# Designing a nanobody against a MazF-family toxin

Our target is a MazF-family toxin from a Limosilactobacillus toxin-antitoxin system.

Target sequence: MSKEYYCQGDVLYFDFGALEGNEIGGIRPAVVLSTNAYNKHTQSLIVLPVTTRGTNFNCYVPLYGYKNVHGRVNTAQIYSFSTDRARSLPIDHLTFEDFRRIRLKTMENIL

Starting nanobody, numbered sequentially along the chain: EVQLVESGGGVVQPGGSLRLSCVASRILSDNDILAWYRQTPGNQRDWLATIAHGGFTLYADSVKGRFTVSRDNAKNTVYLQMNSLRPEDTALYYCRDDDDNYWGQGTLVTVSS

Nothing here is measured in a lab: every structure, and every call on a swap's effect, comes from computational prediction.

## 1. H53Q + G54R + R96K

We begin with H53Q + G54R + R96K, and the result is a predicted gain. In the binder's CDR2, H53 rests against target N68. Its replacement, Q53, hydrogen bonds through its backbone to target Y13, and also bonds to the backbone of target H70 while lying against that residue. Binder R54 takes over the N68 contact, where glycine made no steady one. Position 96, in CDR3, only grazes the target either way.

The richer CDR2 contacts are a plausible cause, though we cannot separate the three swaps. All three carry forward.

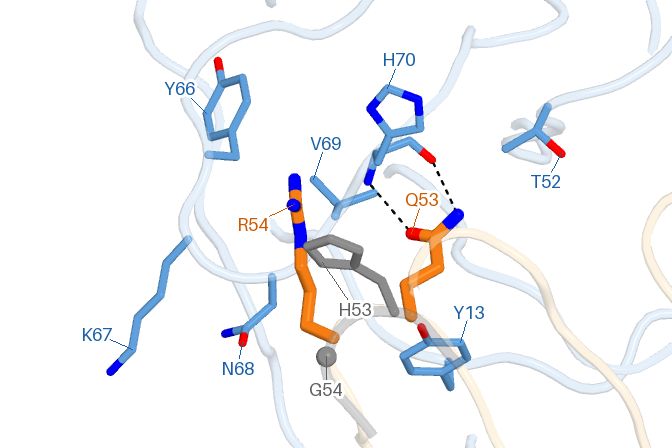
H53Q and G54R near target Y13, N68 and H70, with old side chains in gray, new ones in orange and target residues in blue. These views use one predicted model apiece and draw its polar contacts as dashes; some don't hold up in repeat predictions, and the text doesn't count them.

## 2. N31H + T50D

N31H + T50D is expected to reduce affinity sharply. The binder's N31, in CDR1, touches and hydrogen bonds to target H70, while its T50 just brushes target I27. The variant cannot be placed reliably on the target. Perhaps histidine fits poorly beside H70, or a charge is unwelcome near the greasy I27. We keep neither swap.

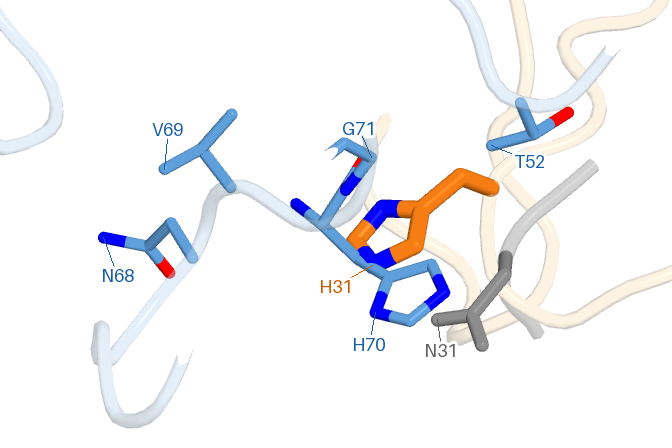
N31H laid onto the earlier design's pose, near target T52, N68 and H70.

## 3. R26K + R54L + D100S

R26K + R54L + D100S is computed to be unfavorable. Binder K26 escapes the like-charge encounter that R26 has with target R53, and binder L54 touches both N68 and H70 on the target. However, serine gives up the salt bridge from binder D100 to R53, and binder N31 loses its hydrogen bond to H70. Those polar losses may outweigh the benefits, and we set the variant aside.

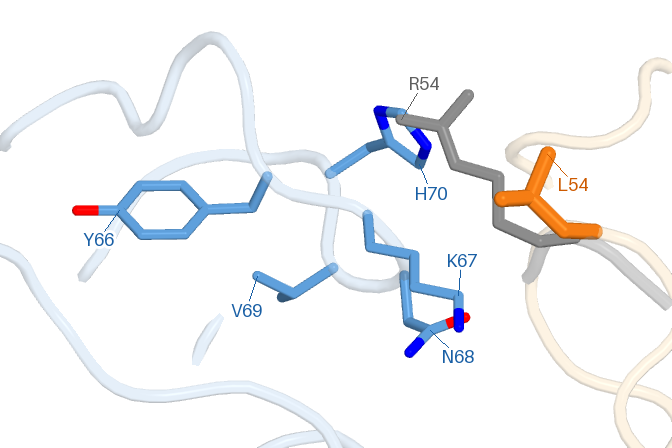
R54L beside the target loop that includes N68 and H70.

## 4. R26N + D99E

With R26N + D99E we see a large predicted loss. In the best design so far, D99 is busy: it forms a salt bridge with target R28, hydrogen bonds to target T51 and T52, and leans on target R53. Glutamate keeps the charge but is longer, which could upset that arrangement. With no trustworthy pose, and binder R26 changing too, that remains a guess. Both swaps are dropped.

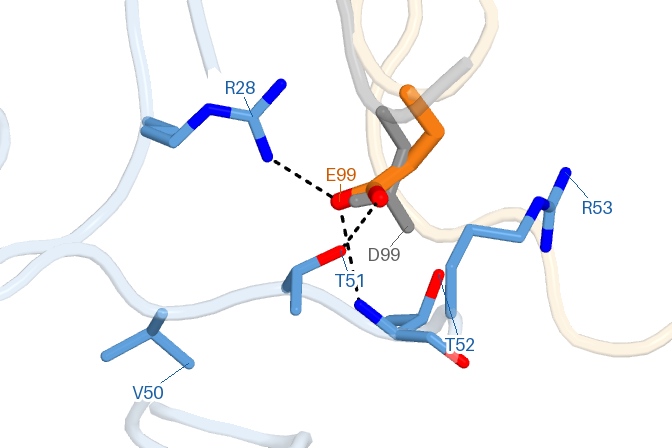
D99E among target R28, T51, T52 and R53.

## 5. D32K + F56S + D100G

D32K + F56S + D100G is computed to be strongly unfavorable, and its binding mode is unresolved. Two binder acids near target R53 disappear, one becoming a lysine that could repel it. Serine also removes the ring that binder F56 lays against target Y13 and I91. Any of these could hurt, and none is retained.

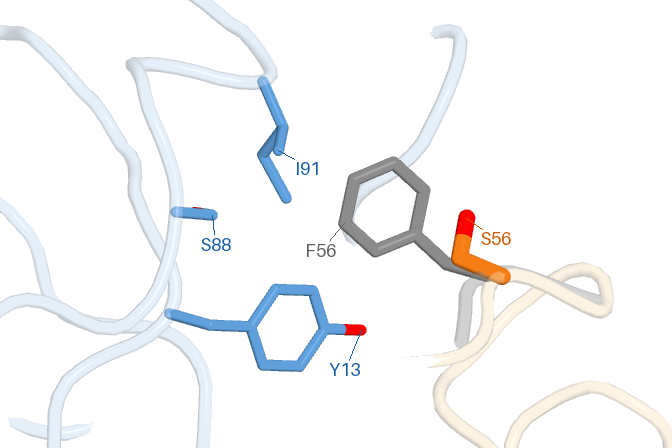
F56S facing target Y13, S88 and I91.

## 6. A52G

Now a single swap, A52G, which leaves predicted affinity about the same. The binder's alanine sits against target Y13, whereas glycine hardly reaches it, and binder D99 loses its hydrogen bond to target T51. Neither contact seems essential here. We stay with alanine.

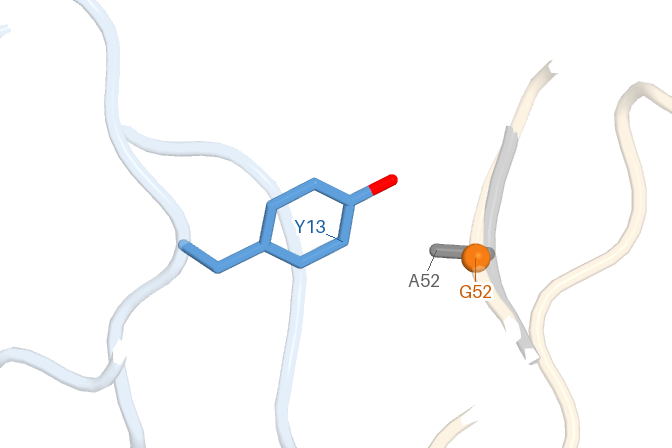
A52G next to target Y13.

## 7. R54Y + D99K

R54Y + D99K gives a predicted loss. Binder Y54 touches target H70 in place of N68, and binder N31 loses its hydrogen bond to H70. Binder K99 still bonds to target T52, but forfeits the R28 salt bridge and the T51 bond, and brings a positive charge close to target R53. That charge reversal is a reasonable suspect, although it is not tested alone. We keep neither swap.

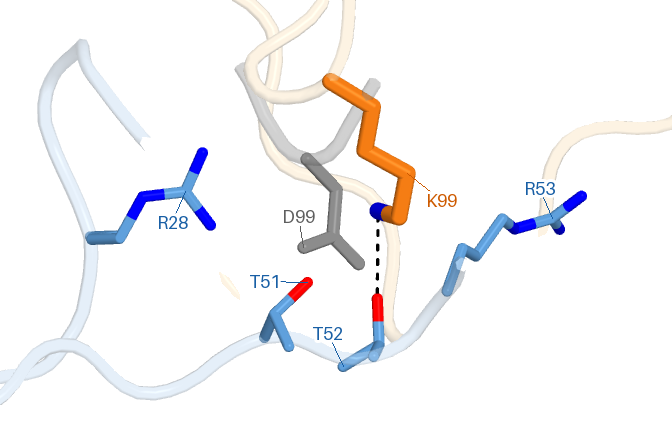
D99K near target R28, T51, T52 and R53.

## 8. F56T + D99Y

F56T + D99Y is expected to reduce affinity. The smaller binder T56 holds on to target Y13 but no longer reaches I91. Binder Y99 keeps the T52 hydrogen bond and the R53 contact, without aspartate's links to R28 and T51. Elsewhere, binder I33 leaves target P29, and a new bond from binder N101 to the backbone of target L19 apparently cannot compensate. The best design so far stands.

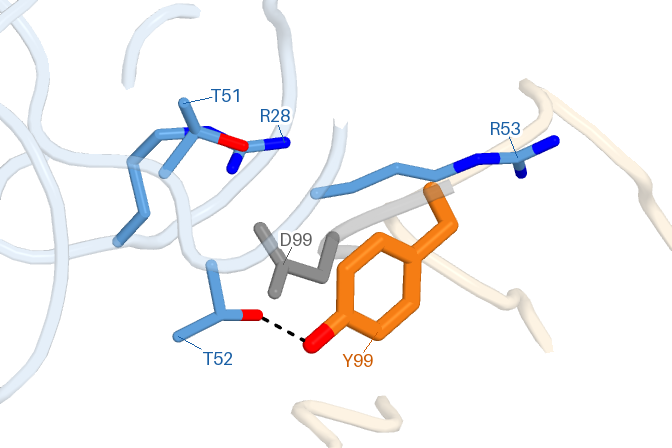
D99Y with target R28, T51, T52 and R53 around it.

## 9. R26N + D100S

For R26N + D100S, the predicted loss is large, and no dependable pose emerges. Serine cannot make binder D100's salt bridge to target R53, yet variant 3 carries the same swap with less damage. R26N now appears in two severe losses, which casts suspicion on it, although removing a like charge near R53 would not explain them. We discard both swaps.

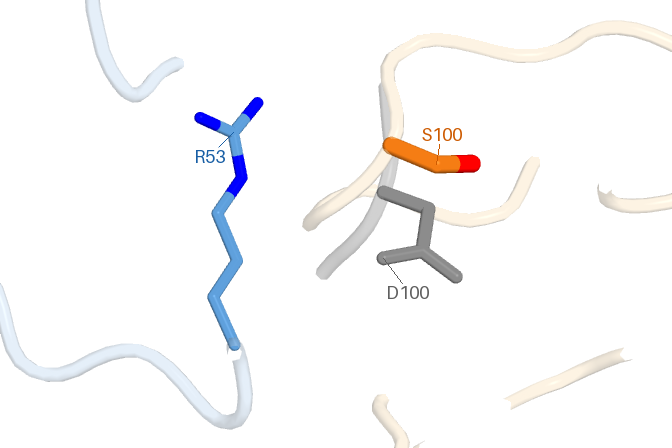
D100S beside target R53.

## 10. D99N + D100Y

D99N + D100Y is computed to be roughly neutral. Binder N99 retains only the hydrogen bond to target T52, and binder Y100 scarcely meets R53, so both salt bridges go. Meanwhile, binder R26 is no longer near R53, and binder F56 picks up target N68. These shifts may offset the losses, but evidently the two acids are not indispensable. The swaps are not adopted.

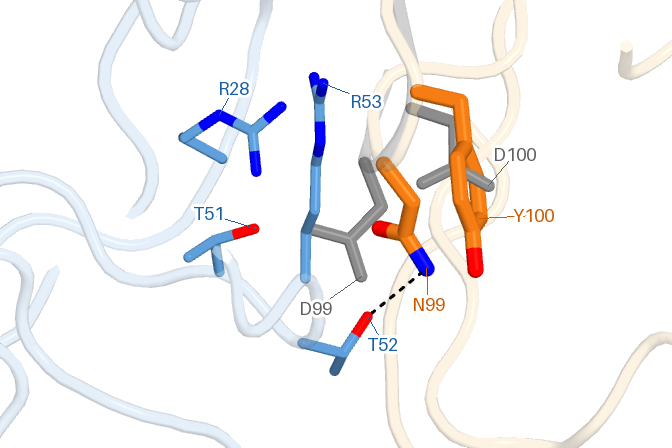
D99N and D100Y near target R28, T52 and R53.

## 11. F56I

F56I, on its own, is expected to enhance affinity. The binder's phenylalanine touches target Y13 and I91; isoleucine keeps I91 and trades Y13 for N68. A compact, branched hydrophobic side chain may fit this spot better than a flat ring. The serine and threonine we saw earlier, in combinations that fared worse, offer much less nonpolar surface. I56 joins the best design so far.

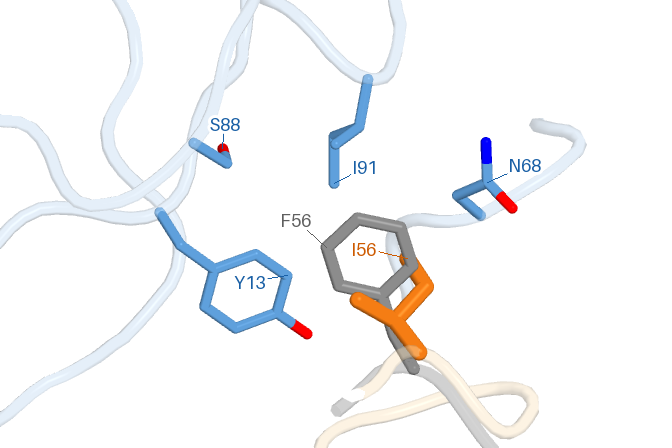
F56I among target Y13, N68, S88 and I91.

## 12. A52G + I56F + K96R

A52G + I56F + K96R comes out as a predicted loss. Binder F56 touches target Y13, S88 and I91 but leaves N68. Binder G52 has little contact with Y13, and R96 has no steady partner. In CDR3, D98 also loses its contact with target I27, and D99 a salt bridge to target R53. The outcome agrees with a preference for isoleucine at 56, though the other swaps may contribute. None carries forward.

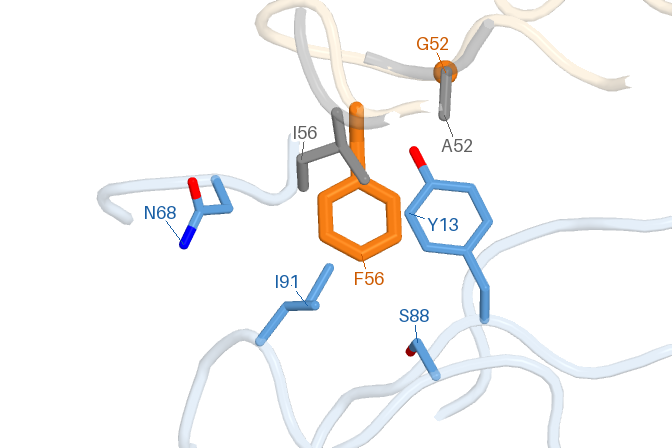
I56F and A52G near target Y13, N68, S88 and I91.

## 13. R26W

R26W makes no appreciable difference to predicted affinity. Tryptophan removes the binder's positive charge beside target R53 and only skims that residue. The apparent repulsion therefore seems to cost little, and we keep R26.

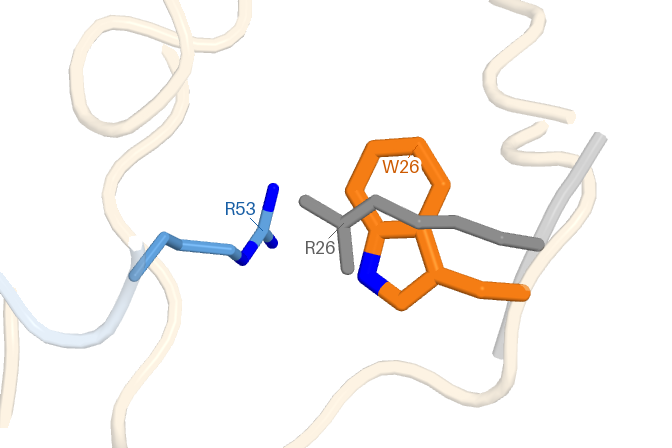
R26W alongside target R53.

## 14. A52G + G55D

A52G + G55D is computed to be favorable. Binder G52 again eases away from target Y13, and binder I33 now contacts that ring. Binder position 55 has no steady contact before or after, while I56 loses target N68 and D99 loses its salt bridge to target R28.

These contacts do not readily explain the gain. A52G alone was neutral in an earlier background, so D55 or the pairing may matter, perhaps by shaping CDR2. We carry both forward.

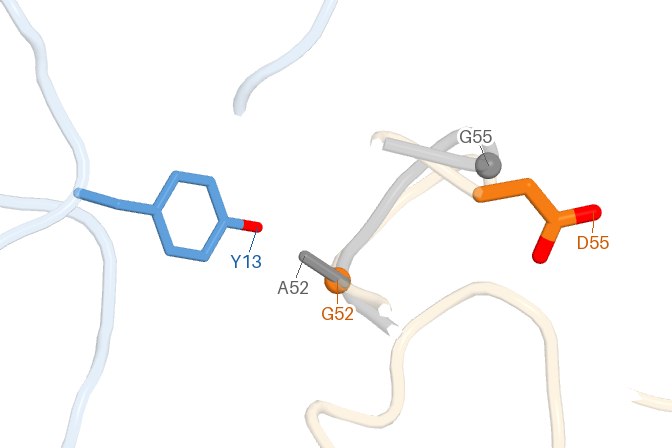
A52G and G55D, shown with target Y13.

## 15. R54G + D98N

R54G + D98N is expected to reduce affinity. By now, binder R54 hydrogen bonds to the backbone of target Y66 and K67, and glycine abandons both. Binder N98 preserves aspartate's hydrogen bonds to target I27 and R28, but sits less closely against I27. Binder I33 also leaves Y13, although D99 regains its R28 salt bridge. Losing the side chain at 54 may be the larger cost. We keep R54 and D98.

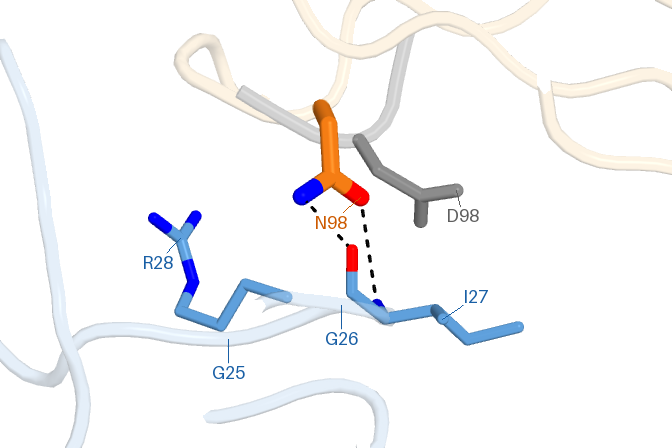
D98N along target G25, G26, I27 and R28.

## 16. Q53P + L58M

Q53P + L58M brings a large predicted loss, leaving the binder's placement uncertain. Binder Q53 hydrogen bonds to both Y13 and H70 on the target. Proline lacks a backbone NH and a polar side chain, and it constrains the loop, so it could disrupt both bonds. Methionine may also disturb the fit of binder L58 against target Y13 and S88. Neither swap stays.

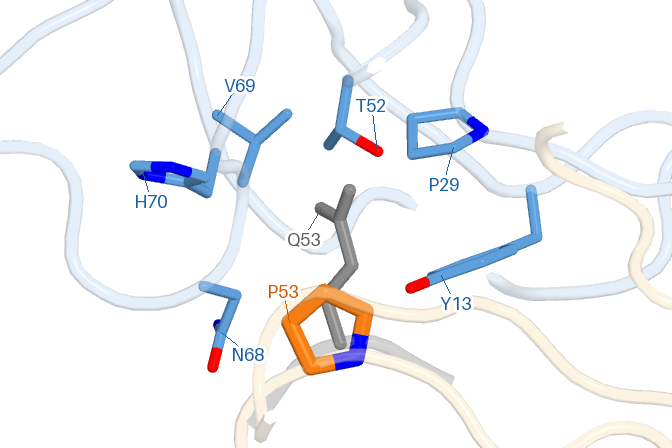
Q53P near target Y13, N68 and H70.

## 17. N31L + R54F

N31L + R54F yields a predicted gain. Binder N31 is by now touching target H70 without a hydrogen bond, and leucine maintains that contact. Binder F54 exchanges arginine's backbone bonds for contact along target K67, N68, V69 and H70.

A broad nonpolar face seems to suit this loop. Leucine and tyrosine at 54 appeared in losing variants, but with other swaps and in an earlier background. We cannot apportion the credit here, and both swaps enter the best design so far.

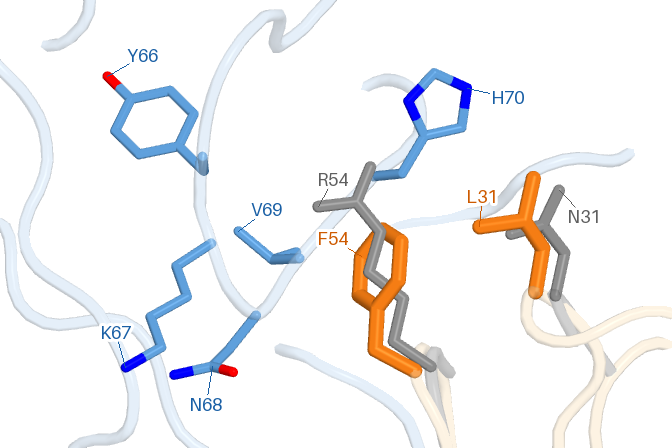
R54F and N31L by target K67, N68, V69 and H70.

## 18. Q53L + D98R

Q53L + D98R is computed to be strongly unfavorable, with no convincing pose. Leucine lacks the polar side chain that binder Q53 can offer the backbone of target H70. Binder D98 nestles against target G26 and I27 and hydrogen bonds to I27 and R28, so arginine would put bulk and positive charge beside a target arginine. Either change could be responsible, and we keep neither.

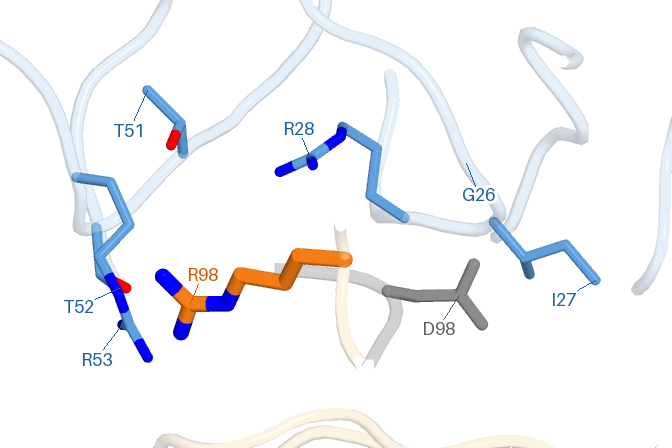
D98R laid onto the earlier design's pose, near target G26, I27, R28 and R53.

## What the predictions favor

The overall best is variant 17, carrying N31L, A52G, H53Q, G54F, G55D, F56I and R96K. Its interface is modelled with confidence, and it represents a large predicted gain over the start.

Final sequence: EVQLVESGGGVVQPGGSLRLSCVASRILSDLDILAWYRQTPGNQRDWLATIGQFDITLYADSVKGRFTVSRDNAKNTVYLQMNSLRPEDTALYYCKDDDDNYWGQGTLVTVSS

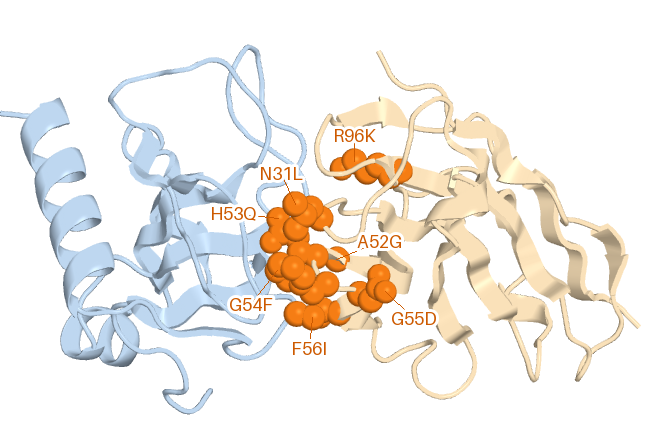
The final complex, with the target in pale blue, the binder in pale orange and side chains that differ from the start as orange spheres.

Around target Y13, I91 and the K67 to H70 loop, the predictions favor a largely nonpolar binder surface: L31, I33, F54, I56 and L58. Within it, binder Q53 supplies hydrogen bonds to Y13 and H70. Isoleucine at 56 has the cleanest support, being the only gain from a single swap. Binder G52 and D55 help as a pair, for unclear reasons.

On the other side, binder W47 covers target I27 and R87, and the short, polar D98 hydrogen bonds to target I27 and R28. Target R53 is met by acids, with salt bridges from binder D32 and D100 and a contact from D99, although the acids at 99 and 100 can be replaced together at little predicted cost.

The changes to avoid come from combined swaps, so they are tentative. On the binder, the predictions discourage positive charges at 32, 98 or 99, small polar residues at 56, proline or leucine at 53, and asparagine at 26.